Side-chain swaps in a minibinder against an Aquimarina PH domain protein

The target is a Pleckstrin Homology (PH) domain-containing protein from Aquimarina.

Target sequence: MLVNNLHNDPDLKESVTTLLGKPFTLQDRLKISGAISPKITITDSSLQIRNLLVLDTHTKTCTITLRPKGILLNFQVQLQSYHLVIPFYKLKVYKGRAEEYSIYMDHHFIKIKAPKEAMNIHNYFKKLIALKADSHPKTIDDLY

Starting minibinder: SNLMLLLFSEIEKYLTDPKVLSALKFVQEVYKIEQGGGGEIAERLAEDIEYLQKVDNAMALISSSLDKYYKKHGIKKDILSQ

Co-folded model of the target and the binder:
């Protein structure tokens, strides 16, 4: 789900909370060593996101926010905040050999630059992948 | 809610690096704002990813320093919760 103006829309906030869970508290953030990624350069994206990003002439960047049941992929265009709302059950993350991560949800994707030396980026994605893995039922029996 | 303030106070005793202590002071102020009804912090969460990054960076520095201290002295984190 690609959304605009999330923080000023109570119905949209409620929908995001239902899909992703509540924002992590400061105590939770301390335990997981933070929920917000560094600024990451966008190298490629799906059409709808690309059509937004071309409205600005500067280097395109995003950040990721961790939630209990998914992520927000955040970017800004012309002083407006956009968010790709991705529950973990829809999230696909791939690490490419071109110093790149790819993030997929339905028809949306964003590819980001992660140089070898950017250990802050690589460590963040390790944490994201671990959080996603811990959010799954391990077997059908775990549901009972 | 005052449990986090007690935890911050206890952590301060173990951290001597001025950079880490400054980060702790910043996080304490953020926590007080969050407990004060969510006004200013809620607005910042809605509008300023860079502010949220500063909060997370400060917490990462504190957490890293505390983990090093606990490993050096054999202390478990959950001891402070009792």
């Amino acid at each position: 789900m690609l959304v605009n103006n999330l923080h000023n829309d109570p119905d949209l906030k409620e929908s995001v909370t239902t899909l992703l869970g509540k924002p992590f508290t400061l105590q939770d953030r301390l335990k997981i060593s933070g929920a917000i990624s560094p600024k990451i350069t966008i190298t490629d994206s799906s059409l709808q996101i690309r059509n937004l990003l071309v409205l600005d002439t500067h280097t395109k960047t995003c950040t990721i926010t961790l939630r209990p049941k998914g992520i927000l992929l955040n970017f800004q265009v012309q002083l407006q905040s956009y968010h790709l709302v991705i529950p973990f059950y829809k999230l696909k993350v791939y690490k490419g050999r071109a110093e790149e991560y790819s993030i997929y949800m339905d028809h949306h994707f964003i590819k980001i630059k992660a140089p070898k030396e950017a250990m802050n980026i690589h460590n963040y994605f390790k944490k994201l992948i671990a959080l996603k893995a811990d959010s799954h039922p391990k077997t059908i029996d775990d549901l009972y | 809610s005052n449990l986090m303030l007690l935890l911050f106070s206890e952590i301060e005793k173990y951290l001597t690096d001025p950079k880490v202590l400054s980060a702790l002071k910043f996080v304490q102020e953020v926590y007080k704002i969050e407990q004060g009804g969510g006004g200013e912090i809620a607005e910042r969460l809605a509008e300023d990813i860079e502010y949220l990054q500063k909060v997370d960076n400060a917490m990462a520095l504190i957490s890293s320093s505390l983990d090093k201290y606990y490993k050096k002295h054999g202390i478990k984190k959950d001891i402070l919760s009792q």

All structures here are predicted, and every binding outcome is computed from them rather than measured.

Step 1. According to the structural model, the binder swap Asp56Val decreases binding relative to the starting design, our first reference. Asp56, in binder helix 4, rests against target Gly34 and hydrogen-bonds to the backbone of Ala35 and Ile36 in the same loop. Valine's side chain cannot make such bonds, which may be why the variant has no reliable placement on the target.

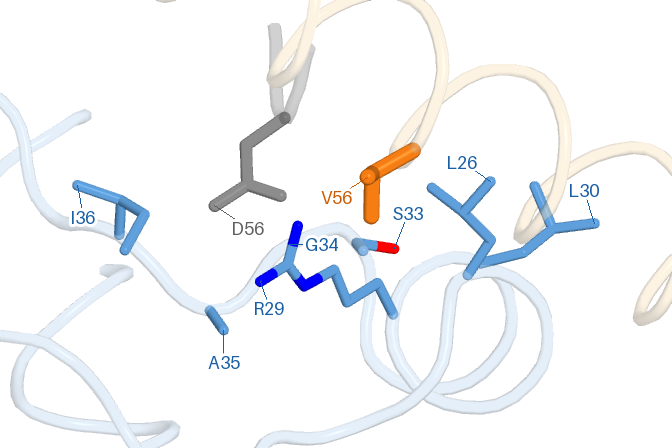
Asp56Val overlaid on the earlier pose, with the old side chain gray, the new one orange and target residues, including Gly34, Ala35 and Ile36, blue. Only one of the repeated predictions is pictured each time, with dashes for its possible hydrogen bonds; the text counts only contacts that most of the models share.

Step 2. All told, the variant with Asp56Tyr and Ile62Phe is predicted to bind more weakly than the reference. Tyrosine puts a bulky ring where a small carboxylate meets the target loop, while binder Ile62 has no consistent target contact to lose. The binding geometry becomes uncertain, and the effects of the two swaps cannot be separated.

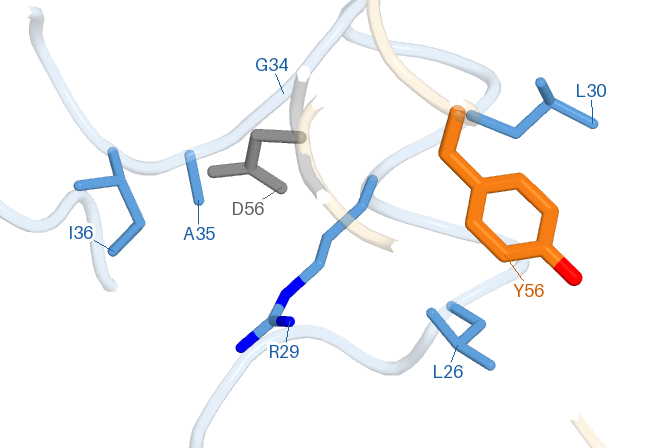
Asp56Tyr overlaid on the earlier pose, near target Gly34, Ala35 and Ile36.

Step 3. The predicted affinity conferred by Gln53Leu trails that of the reference. Binder Gln53 lies against target Ile36 and hydrogen-bonds to the backbone of target Ser37. Leucine could offer a greasy contact but not that bond, a plausible reason why no dependable complex emerges.

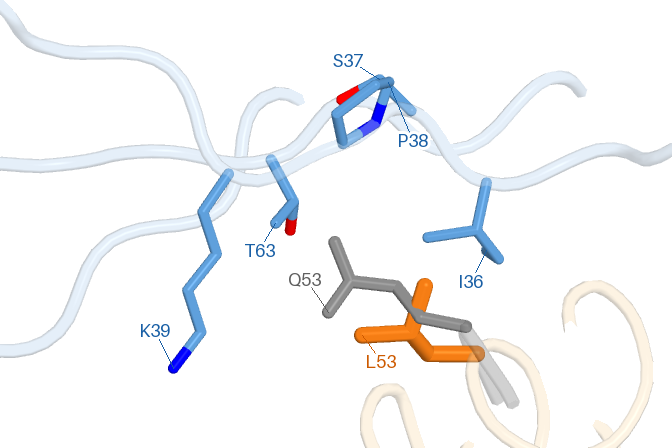
Gln53Leu beside target Ile36, Ser37 and Pro38.

Step 4. In the model, pairing Ala46Met with Asp56Leu decreases binding, so the starting design remains the reference. Ala46, in binder helix 3, has no regular partner on the target, and the variant's position is unresolved. Leucine resembles aspartate in shape but lacks its polar oxygens, which may explain the decline, although the methionine could contribute.

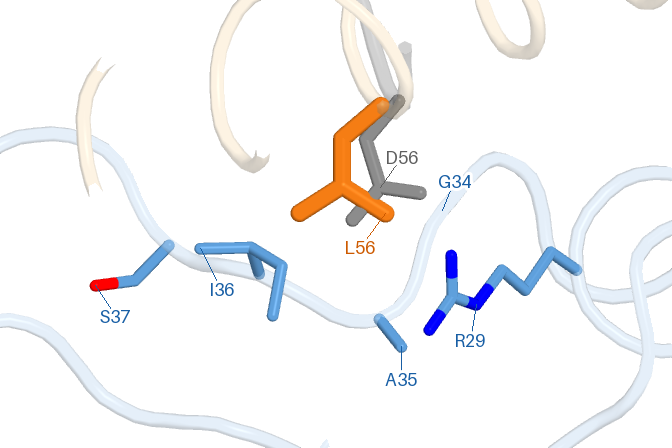
Asp56Leu overlaid on the earlier pose, near target Gly34, Ala35 and Ile36.

Step 5. Overall, the Glu47Trp variant is predicted to bind far more strongly, and it becomes the reference. Glu47, in binder helix 3, only grazes target His7, whereas tryptophan lies against target Leu6, Lys13, Val16 and Arg67. Its broad ring probably suits both the aliphatic residues and the long carbon stems of lysine and arginine. Elsewhere, binder Glu43 gains a salt bridge to target Lys13, and binder Leu3 and Ala46 gain backbone hydrogen bonds to target Gln27 and Arg67, respectively. In exchange, binder Ile49 leaves target Thr63, and binder Gln53 loses its bond to target Ser37.

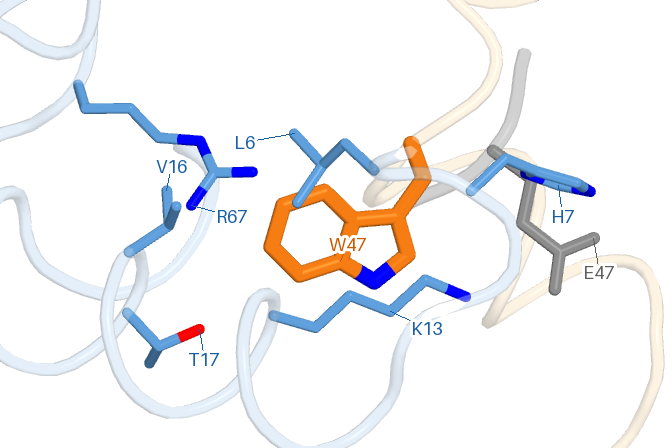
Glu47Trp among target Leu6, His7, Lys13, Val16 and Arg67, with the old binder overlaid on the new pose.

Step 6. With Ala58Ser, the computed affinity falls far below that of the reference. Neither residue at this helix 4 position keeps contact with the target, yet binder Leu3 loses its hold on target Gln27 and Lys31, and binder Leu7 parts from target Leu30. The added hydroxyl may disturb the binder's own packing and shift helix 1.

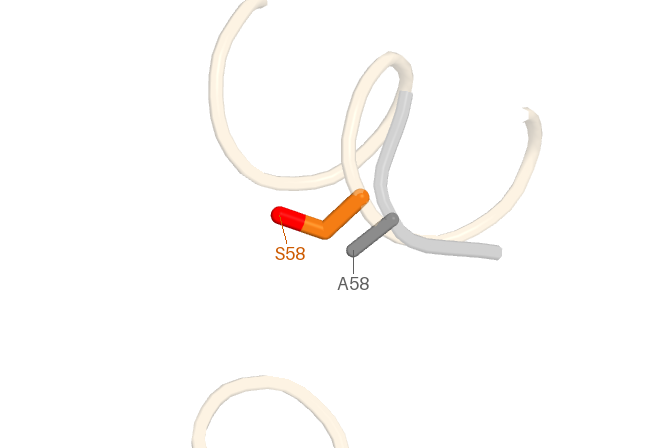
Ala58Ser, with no target residue near enough to draw.

Step 7. According to the model, Asp56Met sharply decreases binding. In the current reference, binder Asp56 forms a salt bridge with target Arg29 as well as its bonds to the loop backbone. Methionine is flexible but uncharged and appears unable to replace either interaction. The variant cannot be placed with confidence.

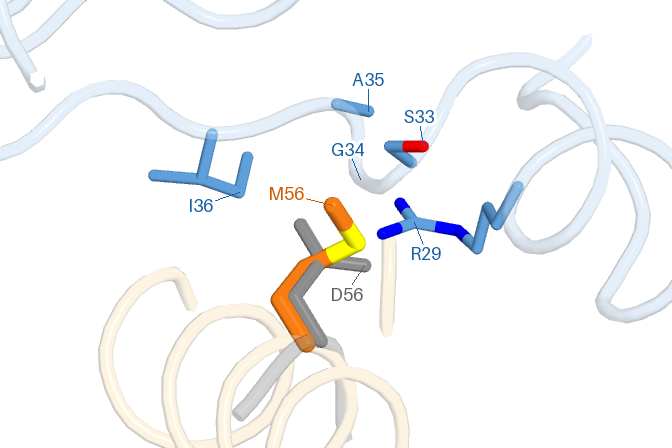
Asp56Met overlaid on the earlier pose, near target Arg29, Gly34, Ala35 and Ile36.

Step 8. Taken together, Glu43Asp and Asp56Asn give a variant expected to bind far more weakly. The shorter acid at binder position 43 may struggle to reach target Lys13, and asparagine lacks the charge that pairs with target Arg29. Both swaps look conservative, but with no trustworthy geometry and neither tested alone, the loss cannot be assigned to one.

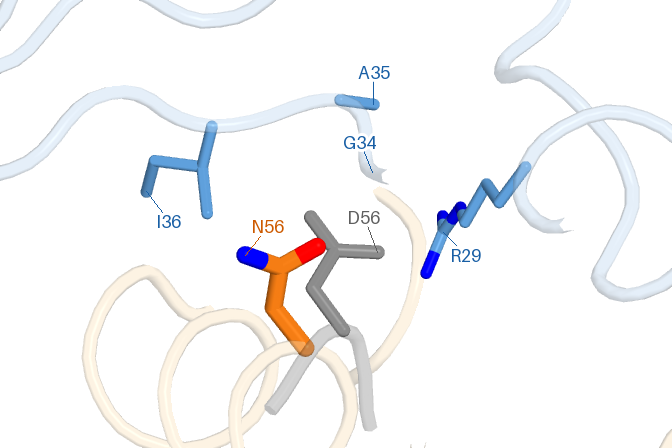
Asp56Asn beside target Arg29, Gly34, Ala35 and Ile36.

Step 9. The modelled affinity conferred by Val30Ala with Leu52Asn exceeds that of the reference, and both swaps are carried forward. Binder Leu52 leans on target Arg29 and Ile36; asparagine stays against Arg29 and hydrogen-bonds to it through both side chain and backbone. In binder helix 2, alanine gives up most of valine's contact with target Leu26. Binder Met4 now reaches target Leu30 and binder Gln53 regains its bond to target Ser37, while the bond from binder Ala46 to target Arg67 disappears. The new polar contacts are a plausible source of the gain, but neither swap is isolated.

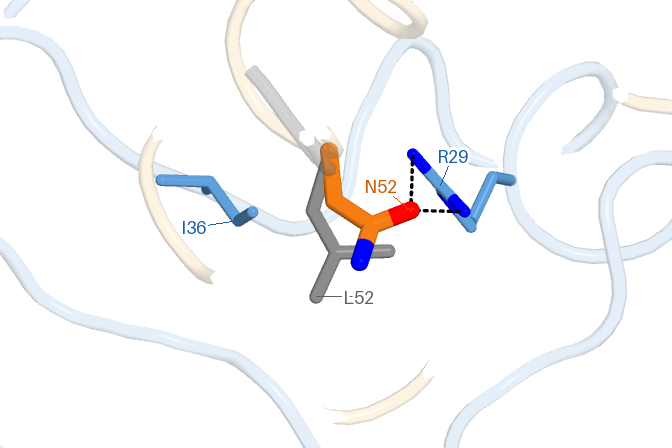
Leu52Asn beside target Arg29 and Ile36.

Step 10. The model indicates that Arg44Tyr with Asp56Val greatly decreases binding. Binder Arg44 has no lasting target contact, whereas replacing Asp56 removes the carboxylate that engages target Arg29 and the loop backbone. No convincing arrangement of the complex results. This agrees with step 1, though the tyrosine may add to the loss.

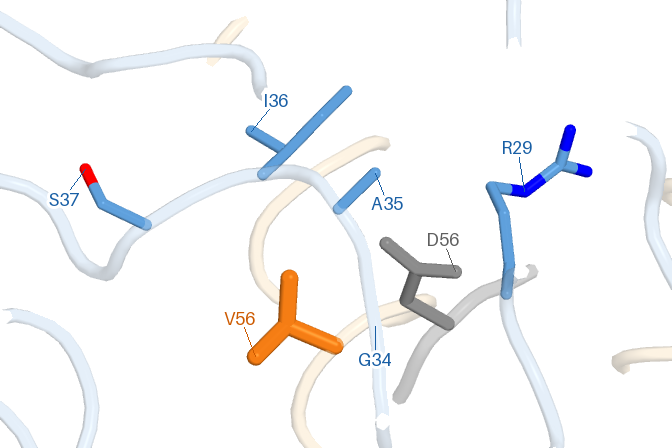
Asp56Val beside target Arg29, Gly34, Ala35 and Ile36.

Step 11. On balance, the Ala30Tyr variant is predicted to bind about as well as the reference, which keeps its alanine. Tyrosine restores packing against target Leu26, but binder Glu34 loses its own contact with that residue. One contact may simply be replacing the other.

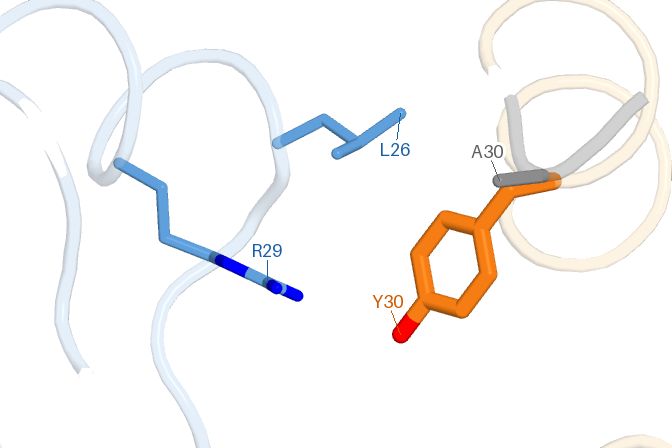
Ala30Tyr beside target Leu26 and Arg29.

Step 12. The affinity expected from Leu3Tyr with Met4Gln trails that of the reference by a wide margin. Binder Leu3 touches target Gln27 and Lys31, with a backbone hydrogen bond to the former, and binder Met4 covers target Leu26, Gln27 and Leu30. After the swaps, the tyrosine has no stable contact, the glutamine only brushes Leu30, and binder Leu7 loses Leu30 as well. This target helix seems to prefer aliphatic partners, though either swap could be responsible.

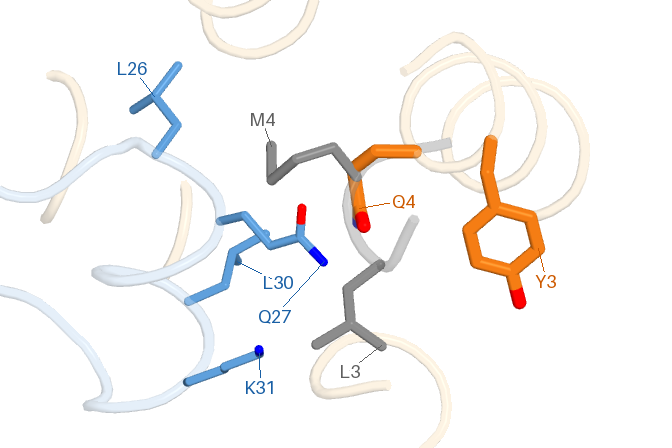
Leu3Tyr and Met4Gln beside target Leu26, Gln27, Leu30 and Lys31.

Step 13. According to the structural model, Ile11Thr increases binding, and this variant becomes the reference. Neither isoleucine nor the smaller, more polar threonine makes a persistent target contact from this position in binder helix 1. The contacts do not explain the gain.

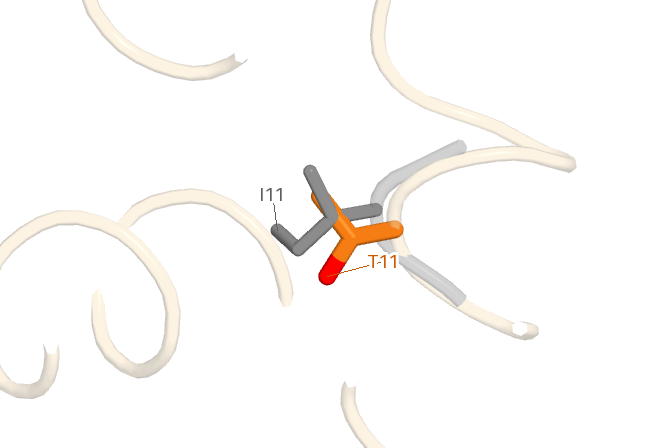
Ile11Thr, with no target residue near enough to draw.

Step 14. All told, the Met59Val variant shows about the same predicted binding, and the reference is unchanged. Met59, in binder helix 4, spans target Leu26, Arg29 and Leu30. The shorter valine reaches only Leu30, which binder Leu3 no longer touches. Methionine's full reach therefore seems dispensable.

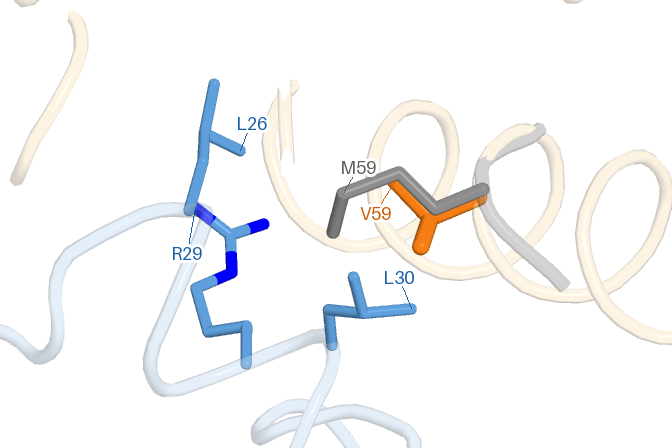
Met59Val beside target Leu26, Arg29 and Leu30.

Step 15. The computed affinity conferred by Ile49Pro roughly equals that of the reference, so isoleucine stays. Binder Ile49 sits on the target strand residues Thr63 and Asn74. Proline retains only Asn74, while binder Ala46 recovers its backbone hydrogen bond to target Arg67. Proline is often tolerated near the start of a helix, which may apply here in helix 4.

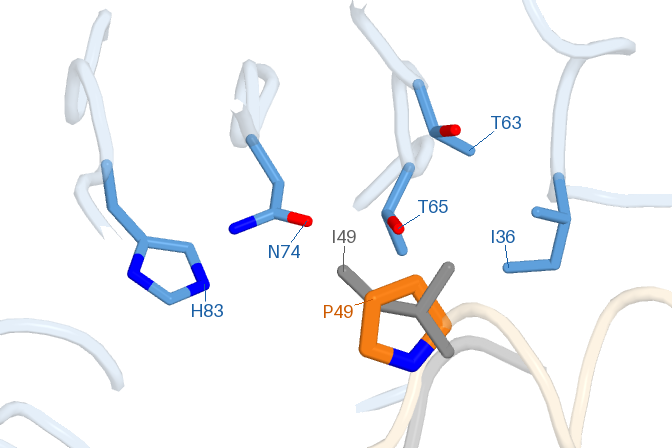
Ile49Pro near target Thr63, Thr65 and Asn74.

Step 16. In the model, Asp56Thr greatly decreases binding and is not kept. Threonine only skims target Gly34, Ala35 and Ile36, without aspartate's hydrogen bonds to the backbone or its salt bridge to target Arg29. Being small and polar is apparently not enough at this position.

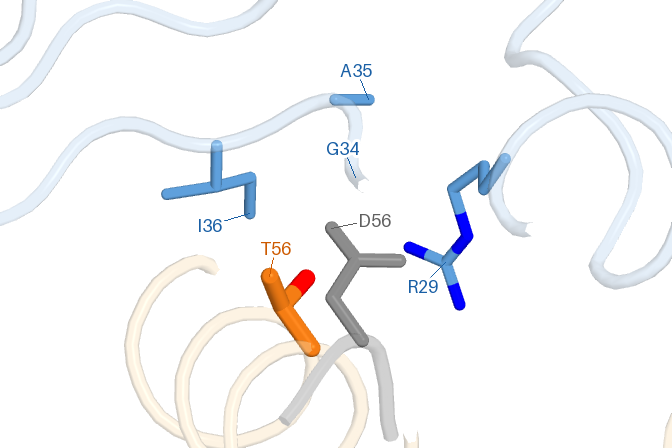
Asp56Thr beside target Arg29, Gly34, Ala35 and Ile36.

The best design overall is the reference from step 13. It carries Ile11Thr, Val30Ala, Glu47Trp and Leu52Asn, and its confidently predicted interface ranks far above that of the start.

Final sequence: SNLMLLLFSETEKYLTDPKVLSALKFVQEAYKIEQGGGGEIAERLAWDIEYNQKVDNAMALISSSLDKYYKKHGIKKDILSQ

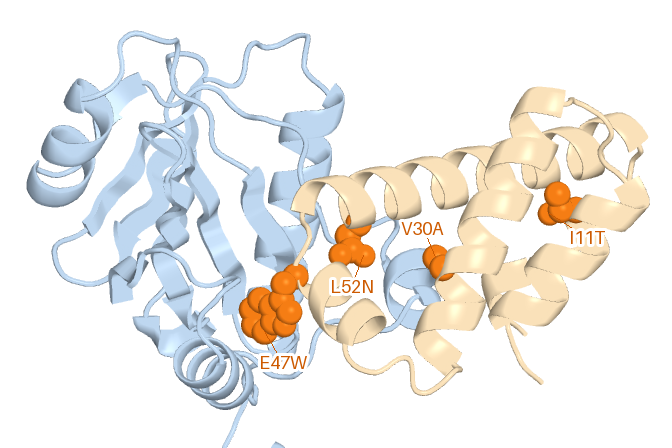
The whole final complex, with the target pale blue, the binder pale orange and the side chains that differ from the start as orange spheres.

Against this target, the predictions favor an aspartate at binder position 56, where a short carboxylate can engage both target Arg29 and the backbone of Ala35 and Ile36. Every variant that replaces it ranks lower, including the single swaps to valine, methionine and threonine. Nearby, they favor hydrogen-bonding amides: binder Gln53 for the backbone of target Ser37 and, less certainly because it arrives with another swap, binder Asn52 for target Arg29.

Around this polar center, the predictions favor a large aromatic, tryptophan, at binder position 47 against target Leu6, Lys13, Val16 and Arg67. They also favor aliphatic side chains at binder positions 3, 4 and 7 against the target helix bearing Leu26 and Leu30. Binder positions 30, 49 and 59 tolerate the alternatives tried. Away from the interface, threonine is preferred to isoleucine at binder position 11. The changes to avoid in the binder are losing the carboxylate at 56, putting leucine at 53, making positions 3 and 4 more polar together, and replacing Ala58 with serine.